# Substitutions in a minibinder against an HPt domain-containing protein

The target is an HPt domain-containing protein from Imperialibacter.

Target sequence: MTSTNFSQVLQLGEGDEAFINTFIEQSTGELANYLSCIKEGIETKNLYWLNFIKHKSKTLLELLSDEMTSKKISTISELASQGQWELDHQLESLEKEIYQLIENIKTQLQTQEV

Starting binder sequence: MSEEEILKLARKYFPEPSDVFNLLIYLRMLRAGFTEQLRRALAEDREFIRQNKNETARPVVDYRRALPVIFPIIEAGLRR

All structures and effects on binding described here are computed predictions, not measurements.

1. The starting design, the first template, receives Phe21→Arg and Glu44→Asp. Binder Phe21, in helix 2, rests against target Phe23, Gln26 and Ser27, while Glu44, in helix 3, grazes target His55 and Lys58. With both substitutions in place, predicted binding is weaker than for the template, which is retained. Arg21 forms a salt bridge with target Glu30, but binder Ile25 loses target Leu12, Phe19 and Phe23. The charge pair probably cannot replace this hydrophobic packing.

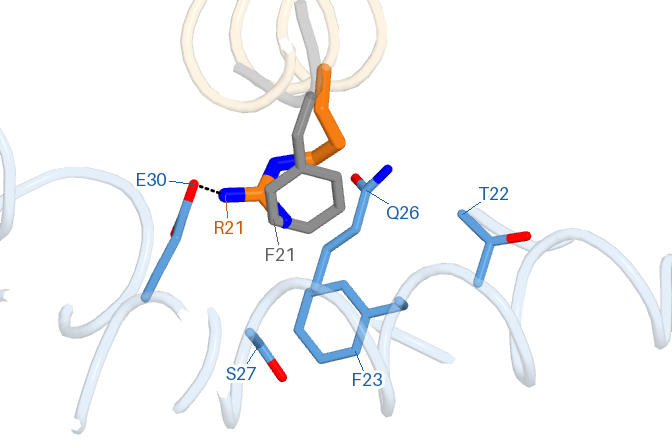
Phe21→Arg near target Phe23, Gln26 and Glu30, with the old side chain gray, the new one orange and target residues blue. The close-ups each come from a single predicted structure, whose polar contacts are dashed; the description keeps to bonds found in a majority of the models.

2. This step combines Asn22→Tyr in helix 2 with Arg58→Gly in helix 4. Asn22 only brushes target Thr59, and Arg58 has no stable contact. Our model suggests that the pair enhances recognition of the target, and it enters the template. Tyr22 lies against target Glu30 and Lys56 and hydrogen-bonds to target Tyr34 and the Lys56 backbone, while Gly58 skims target Tyr48. The tyrosine's reach may explain the gain, although its effect is not isolated.

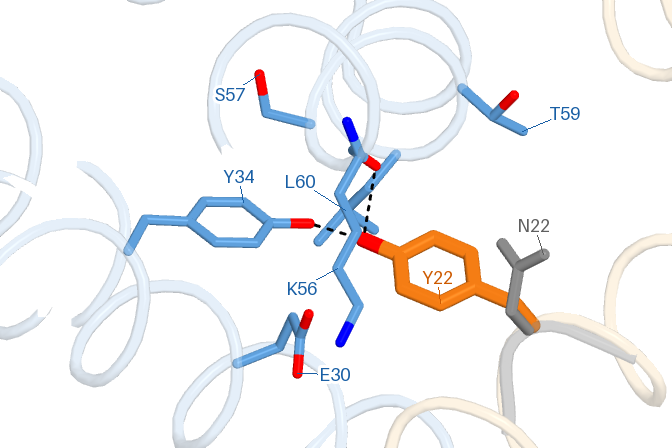
Asn22→Tyr with target Glu30, Tyr34, Lys56 and Thr59.

3. Asp19→Glu and Phe21→Leu alter a salt bridge to target Lys56 and the ring facing target Phe23, Gln26 and Ser27. Given these substitutions, the binder is expected to bind far worse, so neither is kept. Glu19 preserves the bridge, but Leu21 reaches only Gln26, and binder Ile25 loses target Phe19 and Phe23. Leucine may be too small to cover this surface.

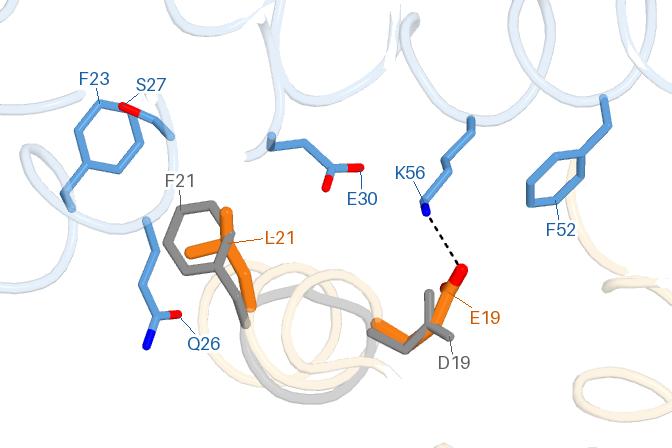
Phe21→Leu and Asp19→Glu with target Phe23, Gln26 and Lys56.

4. Phe34→Met changes a loop residue touching target Gln8, Gln11, Leu12 and Leu63, and Asp45→Ser changes a helix 3 residue hydrogen-bonded to target His55. With these in place, modelled binding is weaker, and the template stands. Met34 keeps all those partners except Leu63, and Ser45 makes no lasting contact, though binder Glu44 now bonds to His55. Looser hydrophobic packing may contribute, since binder Ile25 and Ala32 also lose contacts.

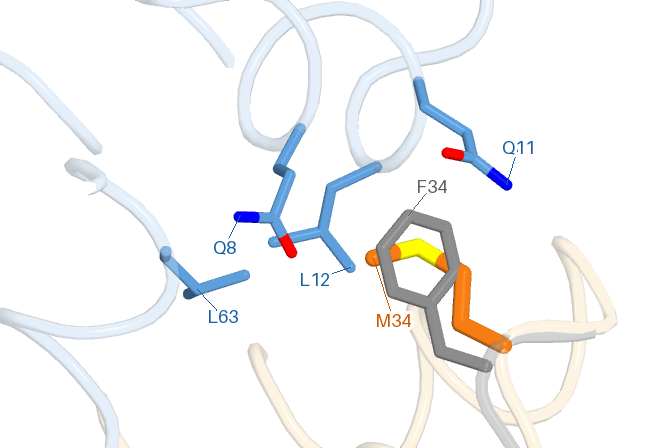
Phe34→Met with target Gln8, Gln11, Leu12 and Leu63.

5. Pro17→Ile and Ile25→Leu both fall in helix 2, where Pro17 grazes target Gln26 and Ile25 meets target Leu12, Phe19 and Phe23. Our model suggests that they hinder recognition, and they are dropped. Ile17 has no steady partner, and Leu25 keeps Phe23 but trades Leu12 and Phe19 for target Leu63. Side-chain branching may matter in this hydrophobic patch even at equal size.

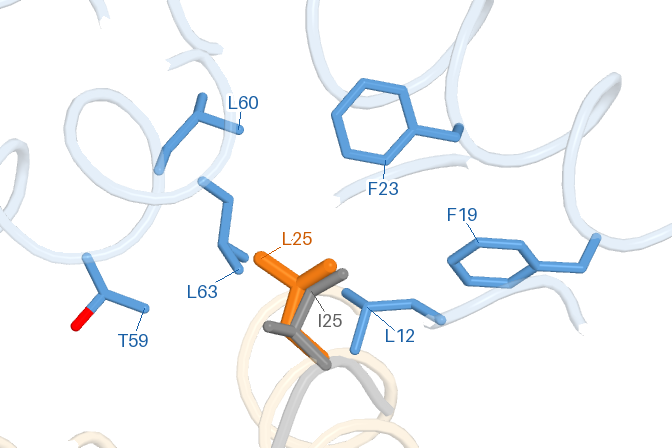
Ile25→Leu with target Leu12, Phe19, Phe23 and Leu63.

6. Ile25→Arg and Arg28→Ile exchange two helix 2 side chains. Both touch target Leu12 and Phe19; Ile25 also meets target Phe23, and Arg28 forms a salt bridge with target Asp16. Given this exchange, the binder is predicted to bind far worse, and the template is unchanged. The model yields no reliable complex. Plausibly, the swap pushes a charge into the hydrophobic patch while depriving Asp16 of its partner.

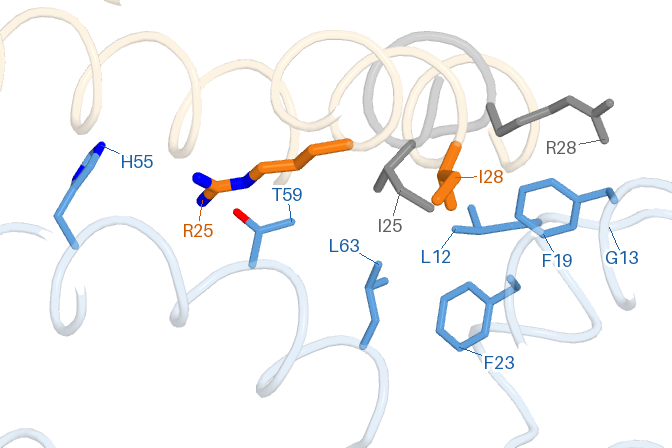
Ile25→Arg and Arg28→Ile, laid onto the template's pose, with target Leu12, Phe19 and Phe23.

7. Phe21→Ile replaces the ring on target Phe23, Gln26 and Ser27, and Val60→Phe replaces a helix 4 residue that brushes target Tyr48. With both in place, predicted binding is much weaker, and neither is adopted. Phe60 engages target Tyr48 and Phe52, and Ile21 trades Ser27 for target Glu30. However, binder Ile25 loses target Phe19 and Phe23, and binder Ser18 loses its hydrogen bond to target Lys56, suggesting that helix 2 sits less well.

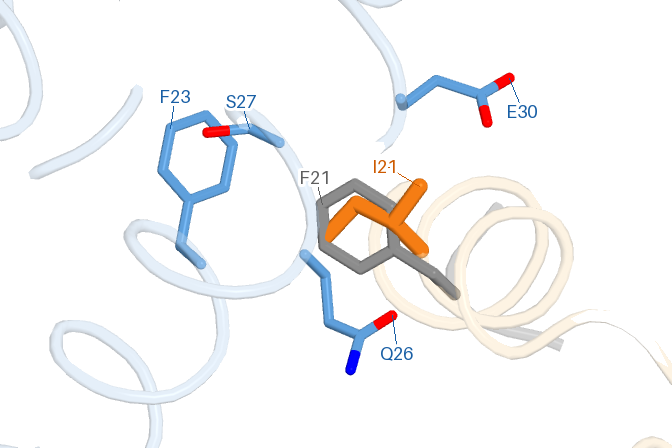
Phe21→Ile with target Phe23, Gln26, Ser27 and Glu30.

8. Tyr22→Thr is paired with Glu44→Phe. Tyr22 engages target Glu30, Tyr34 and Lys56, whereas Glu44 hardly reaches target His55 and Lys58. Our model suggests that the pair hinders recognition, so the template stays. Phe44 leans on Lys58, but Thr22 keeps only a glancing contact with Lys56. Threonine is probably too short to supply the hydrogen bonds.

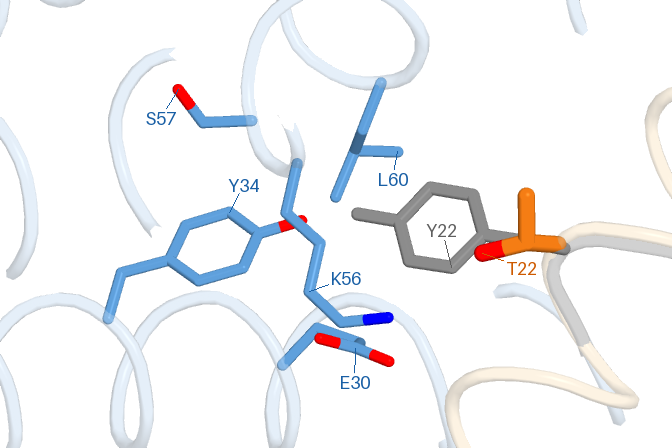
Tyr22→Thr with target Glu30, Tyr34 and Lys56.

9. Tyr22→Gln replaces the same tyrosine, and Glu55→Phe changes a loop residue lying against target Tyr48. Given both, the binder is predicted to bind better, and this variant becomes the template. Gln22 hydrogen-bonds to target Lys56, and Phe55 stays on Tyr48. Binder Phe48, Asn52 and Pro59 leave that tyrosine, while binder Val60 gains target Phe52 and binder Tyr63 bonds to target His55. Glutamine appears long enough to keep a polar link, and phenylalanine may suit an aromatic neighbor better than glutamate does.

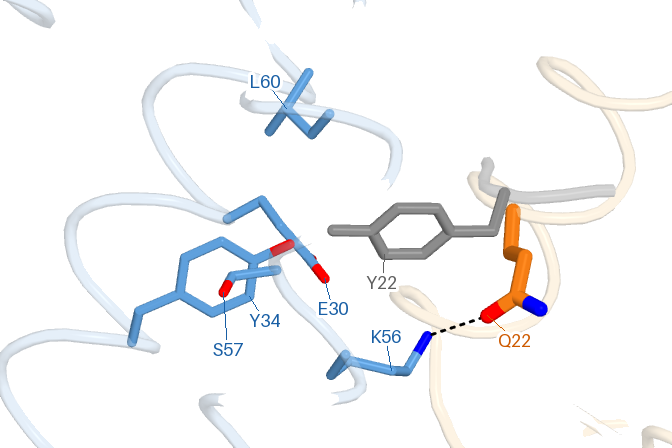
Tyr22→Gln with target Glu30, Tyr34 and Lys56.

10. Gln22→Tyr replaces the glutamine bonded to target Lys56, and Ala57→Gln changes a loop residue without stable contacts. With these in place, computed binding is weaker than for the template, which is retained. Tyr22 recovers its earlier hydrogen bonds and adds target Thr59 and Leu60, while Gln57 grazes target Tyr48. Losses elsewhere may outweigh this: binder Phe34 leaves target Leu63, Val60 leaves target Phe52, and the Ser18 backbone no longer bonds to target Lys56.

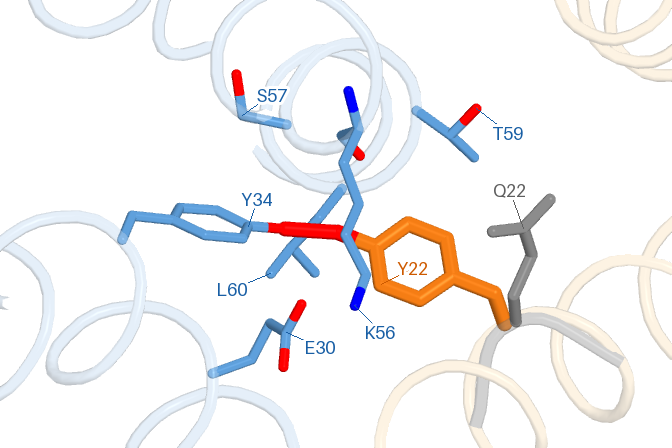
Gln22→Tyr with target Glu30, Tyr34, Lys56, Thr59 and Leu60.

11. Ala57→Gln now accompanies Val60→Ile. Ala57 has no steady partner, and Val60 rests on target Phe52. Our model suggests that the pair has little effect on recognition, and it is not carried forward. Gln57 remains free, and Ile60 only skims Phe52. This hints that Tyr22 was the costly change in step 10, without proving it.

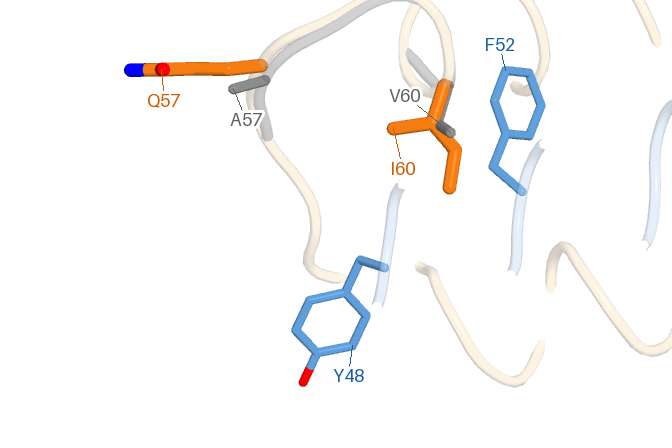
Val60→Ile and Ala57→Gln with target Tyr48 and Phe52.

12. Phe21→Tyr and Ile25→Phe alter two residues that share target Phe23. Phe21 also touches target Gln26 and Ser27, and Ile25 touches target Phe19. Given these substitutions, the binder is expected to bind far worse, so the template stands. The model cannot place the variant with confidence. The added hydroxyl and ring may overfill a closely fitted site.

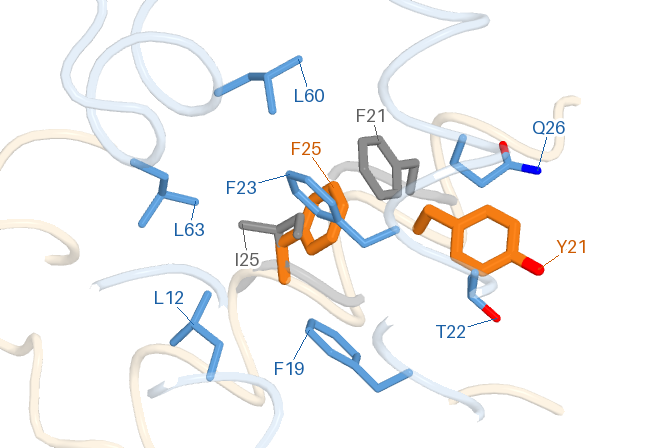
Phe21→Tyr and Ile25→Phe with target Phe19, Phe23 and Gln26.

13. Asp45→Ser and Phe48→Tyr lie in helix 3, where Asp45 hydrogen-bonds to target His55 and Phe48 contacts target Phe52 and His55. With both in place, predicted binding is about the same as for the template, which is kept. The new tyrosine holds both partners, while Ser45 scarcely reaches His55. The aspartate's bond seems dispensable here, though new contacts from binder Phe55 and Ala57 to target Trp49 may compensate.

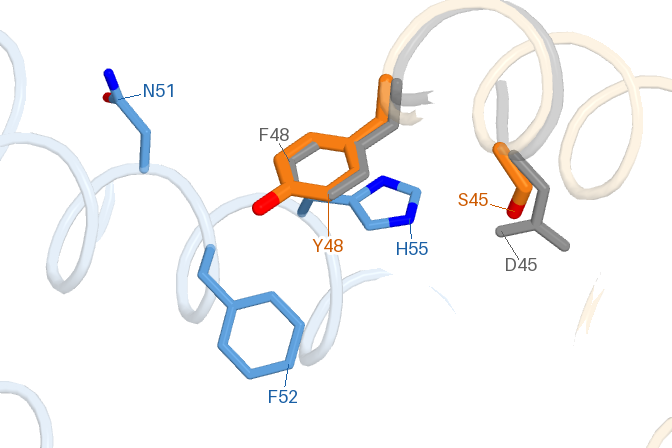
Phe48→Tyr and Asp45→Ser with target Asn51, Phe52 and His55.

14. This step combines Asp19→Phe, Ile25→Ser, Arg40→Lys and Pro59→Asp. Asp19 and Arg40 form salt bridges with target Lys56 and Glu62, respectively; Ile25 meets target Phe19 and Phe23, and Pro59 meets target Trp49 and Phe52. Our model suggests that the set greatly hinders recognition, and it is discarded. No dependable binding arrangement emerges. Removing the Asp19 charge and setting polar groups against aromatic surfaces could both contribute.

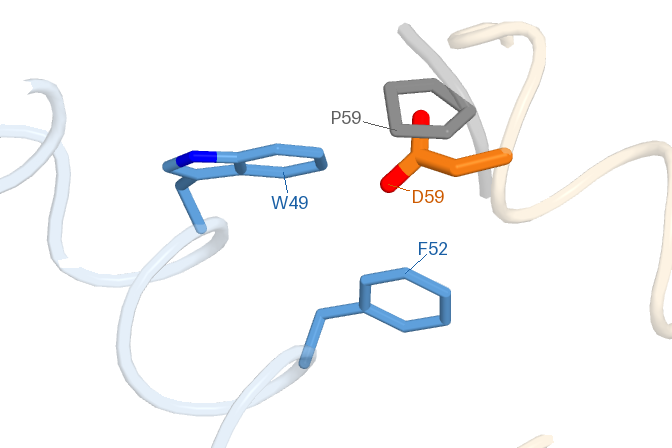
Pro59→Asp with target Trp49 and Phe52.

15. Gln37→Met changes a helix 3 residue hydrogen-bonded to target Glu62, and Ala57→Ser changes the unengaged loop position. Given both, the binder is expected to bind about as well as before, and the template is unchanged. Met37 lies against target Glu62 and Leu63, while Ser57 finds no partner. Added nonpolar contact may offset the lost hydrogen bond.

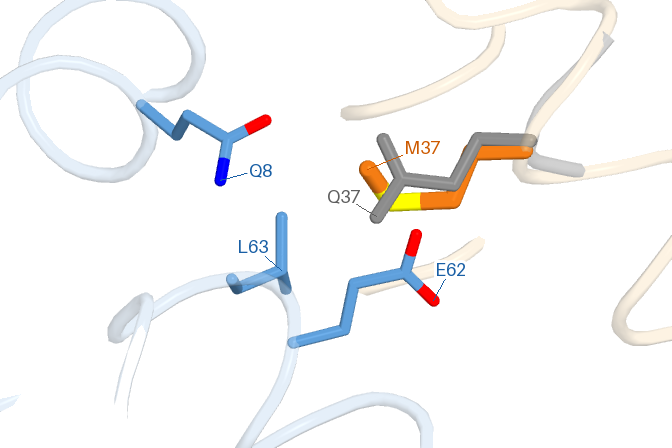
Gln37→Met with target Gln8, Glu62 and Leu63.

16. Tyr13→Leu in helix 1 and Arg31→Lys in helix 2 accompany the loop substitutions Ala57→Gln and Arg80→Gln. Only Arg31 has a stable contact, a salt bridge with target Glu14. With all four in place, predicted binding is stronger, and the variant becomes the template. Lys31 touches Glu14 without the bridge, Gln57 brushes target Asn46 and Trp49, and Leu13 and Gln80 remain unengaged. Binder Val60 gains Trp49, but other contacts are lost, and the interface changes do not clearly explain the improvement.

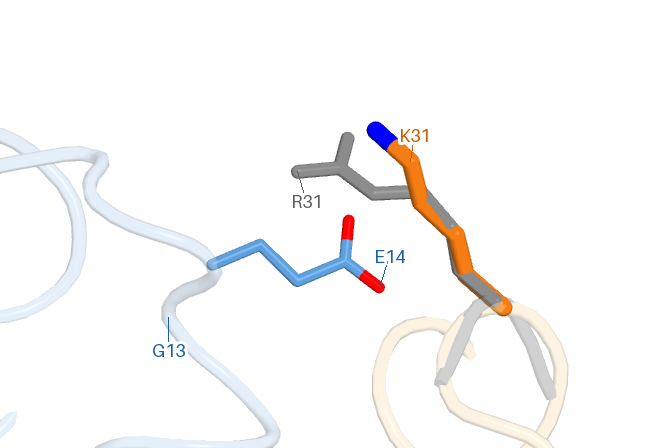
Arg31→Lys with target Gly13 and Glu14.

17. Pro59→Gly and Tyr63→His lie in helix 4. Pro59 rests on target Trp49, while Tyr63 contacts target Phe52, His55 and Lys56 and hydrogen-bonds to His55. Our model suggests that the pair hinders recognition, and it is not kept. Gly59 only grazes Phe52, and His63 loses target His55. The smaller residues probably cover this aromatic surface less well, and glycine may also loosen the helix.

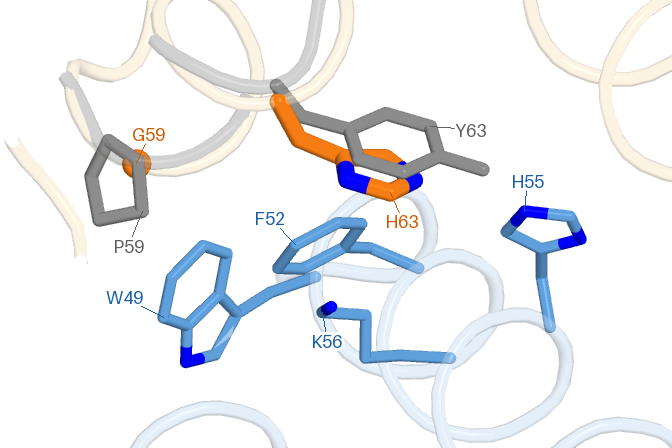
Tyr63→His and Pro59→Gly with target Trp49, Phe52, His55 and Lys56.

The best design overall is the template from step 16. It carries Tyr13→Leu, Asn22→Gln, Arg31→Lys, Glu55→Phe, Ala57→Gln, Arg58→Gly and Arg80→Gln. Its interface is modelled with confidence, and it is predicted to bind far better than the starting design.

Final binder sequence: MSEEEILKLARKLFPEPSDVFQLLIYLRMLKAGFTEQLRRALAEDREFIRQNKNFTQGPVVDYRRALPVIFPIIEAGLRQ

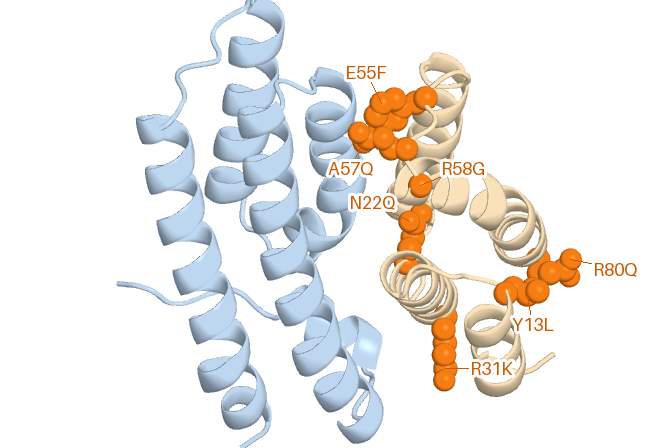
The final complex, with the target pale blue, the binder pale orange and side chains that differ from the start as orange spheres.

The predictions favor a binder whose helix 2 fits closely over target Leu12, Phe19, Phe23 and Leu63. Binder Phe21 and Ile25 appear central, supported by Leu24, Met29, Ala32 and the loop residue Phe34. Around them, the best design keeps salt bridges from binder Asp19, Arg28 and Arg40 to target Lys56, Asp16 and Glu62, respectively. Binder position 22 seems to need a polar side chain long enough to hydrogen-bond to target Lys56, with glutamine the apparent preference.

On the surface formed by target Tyr48, Trp49, Phe52 and His55, the predictions favor aromatic and nonpolar partners: binder Phe48, Phe55, Pro59, Val60 and Tyr63. Binder positions 37, 45 and 57 appear more permissive, and position 48 also accepts tyrosine. The changes to avoid are replacements of Phe21 or Ile25, even conservative ones, since every variant carrying one has weaker predicted binding. Charges facing the hydrophobic surfaces and smaller residues at binder positions 34, 59 and 63 also look unfavorable. Because every step combines substitutions, these preferences for individual positions remain inferences.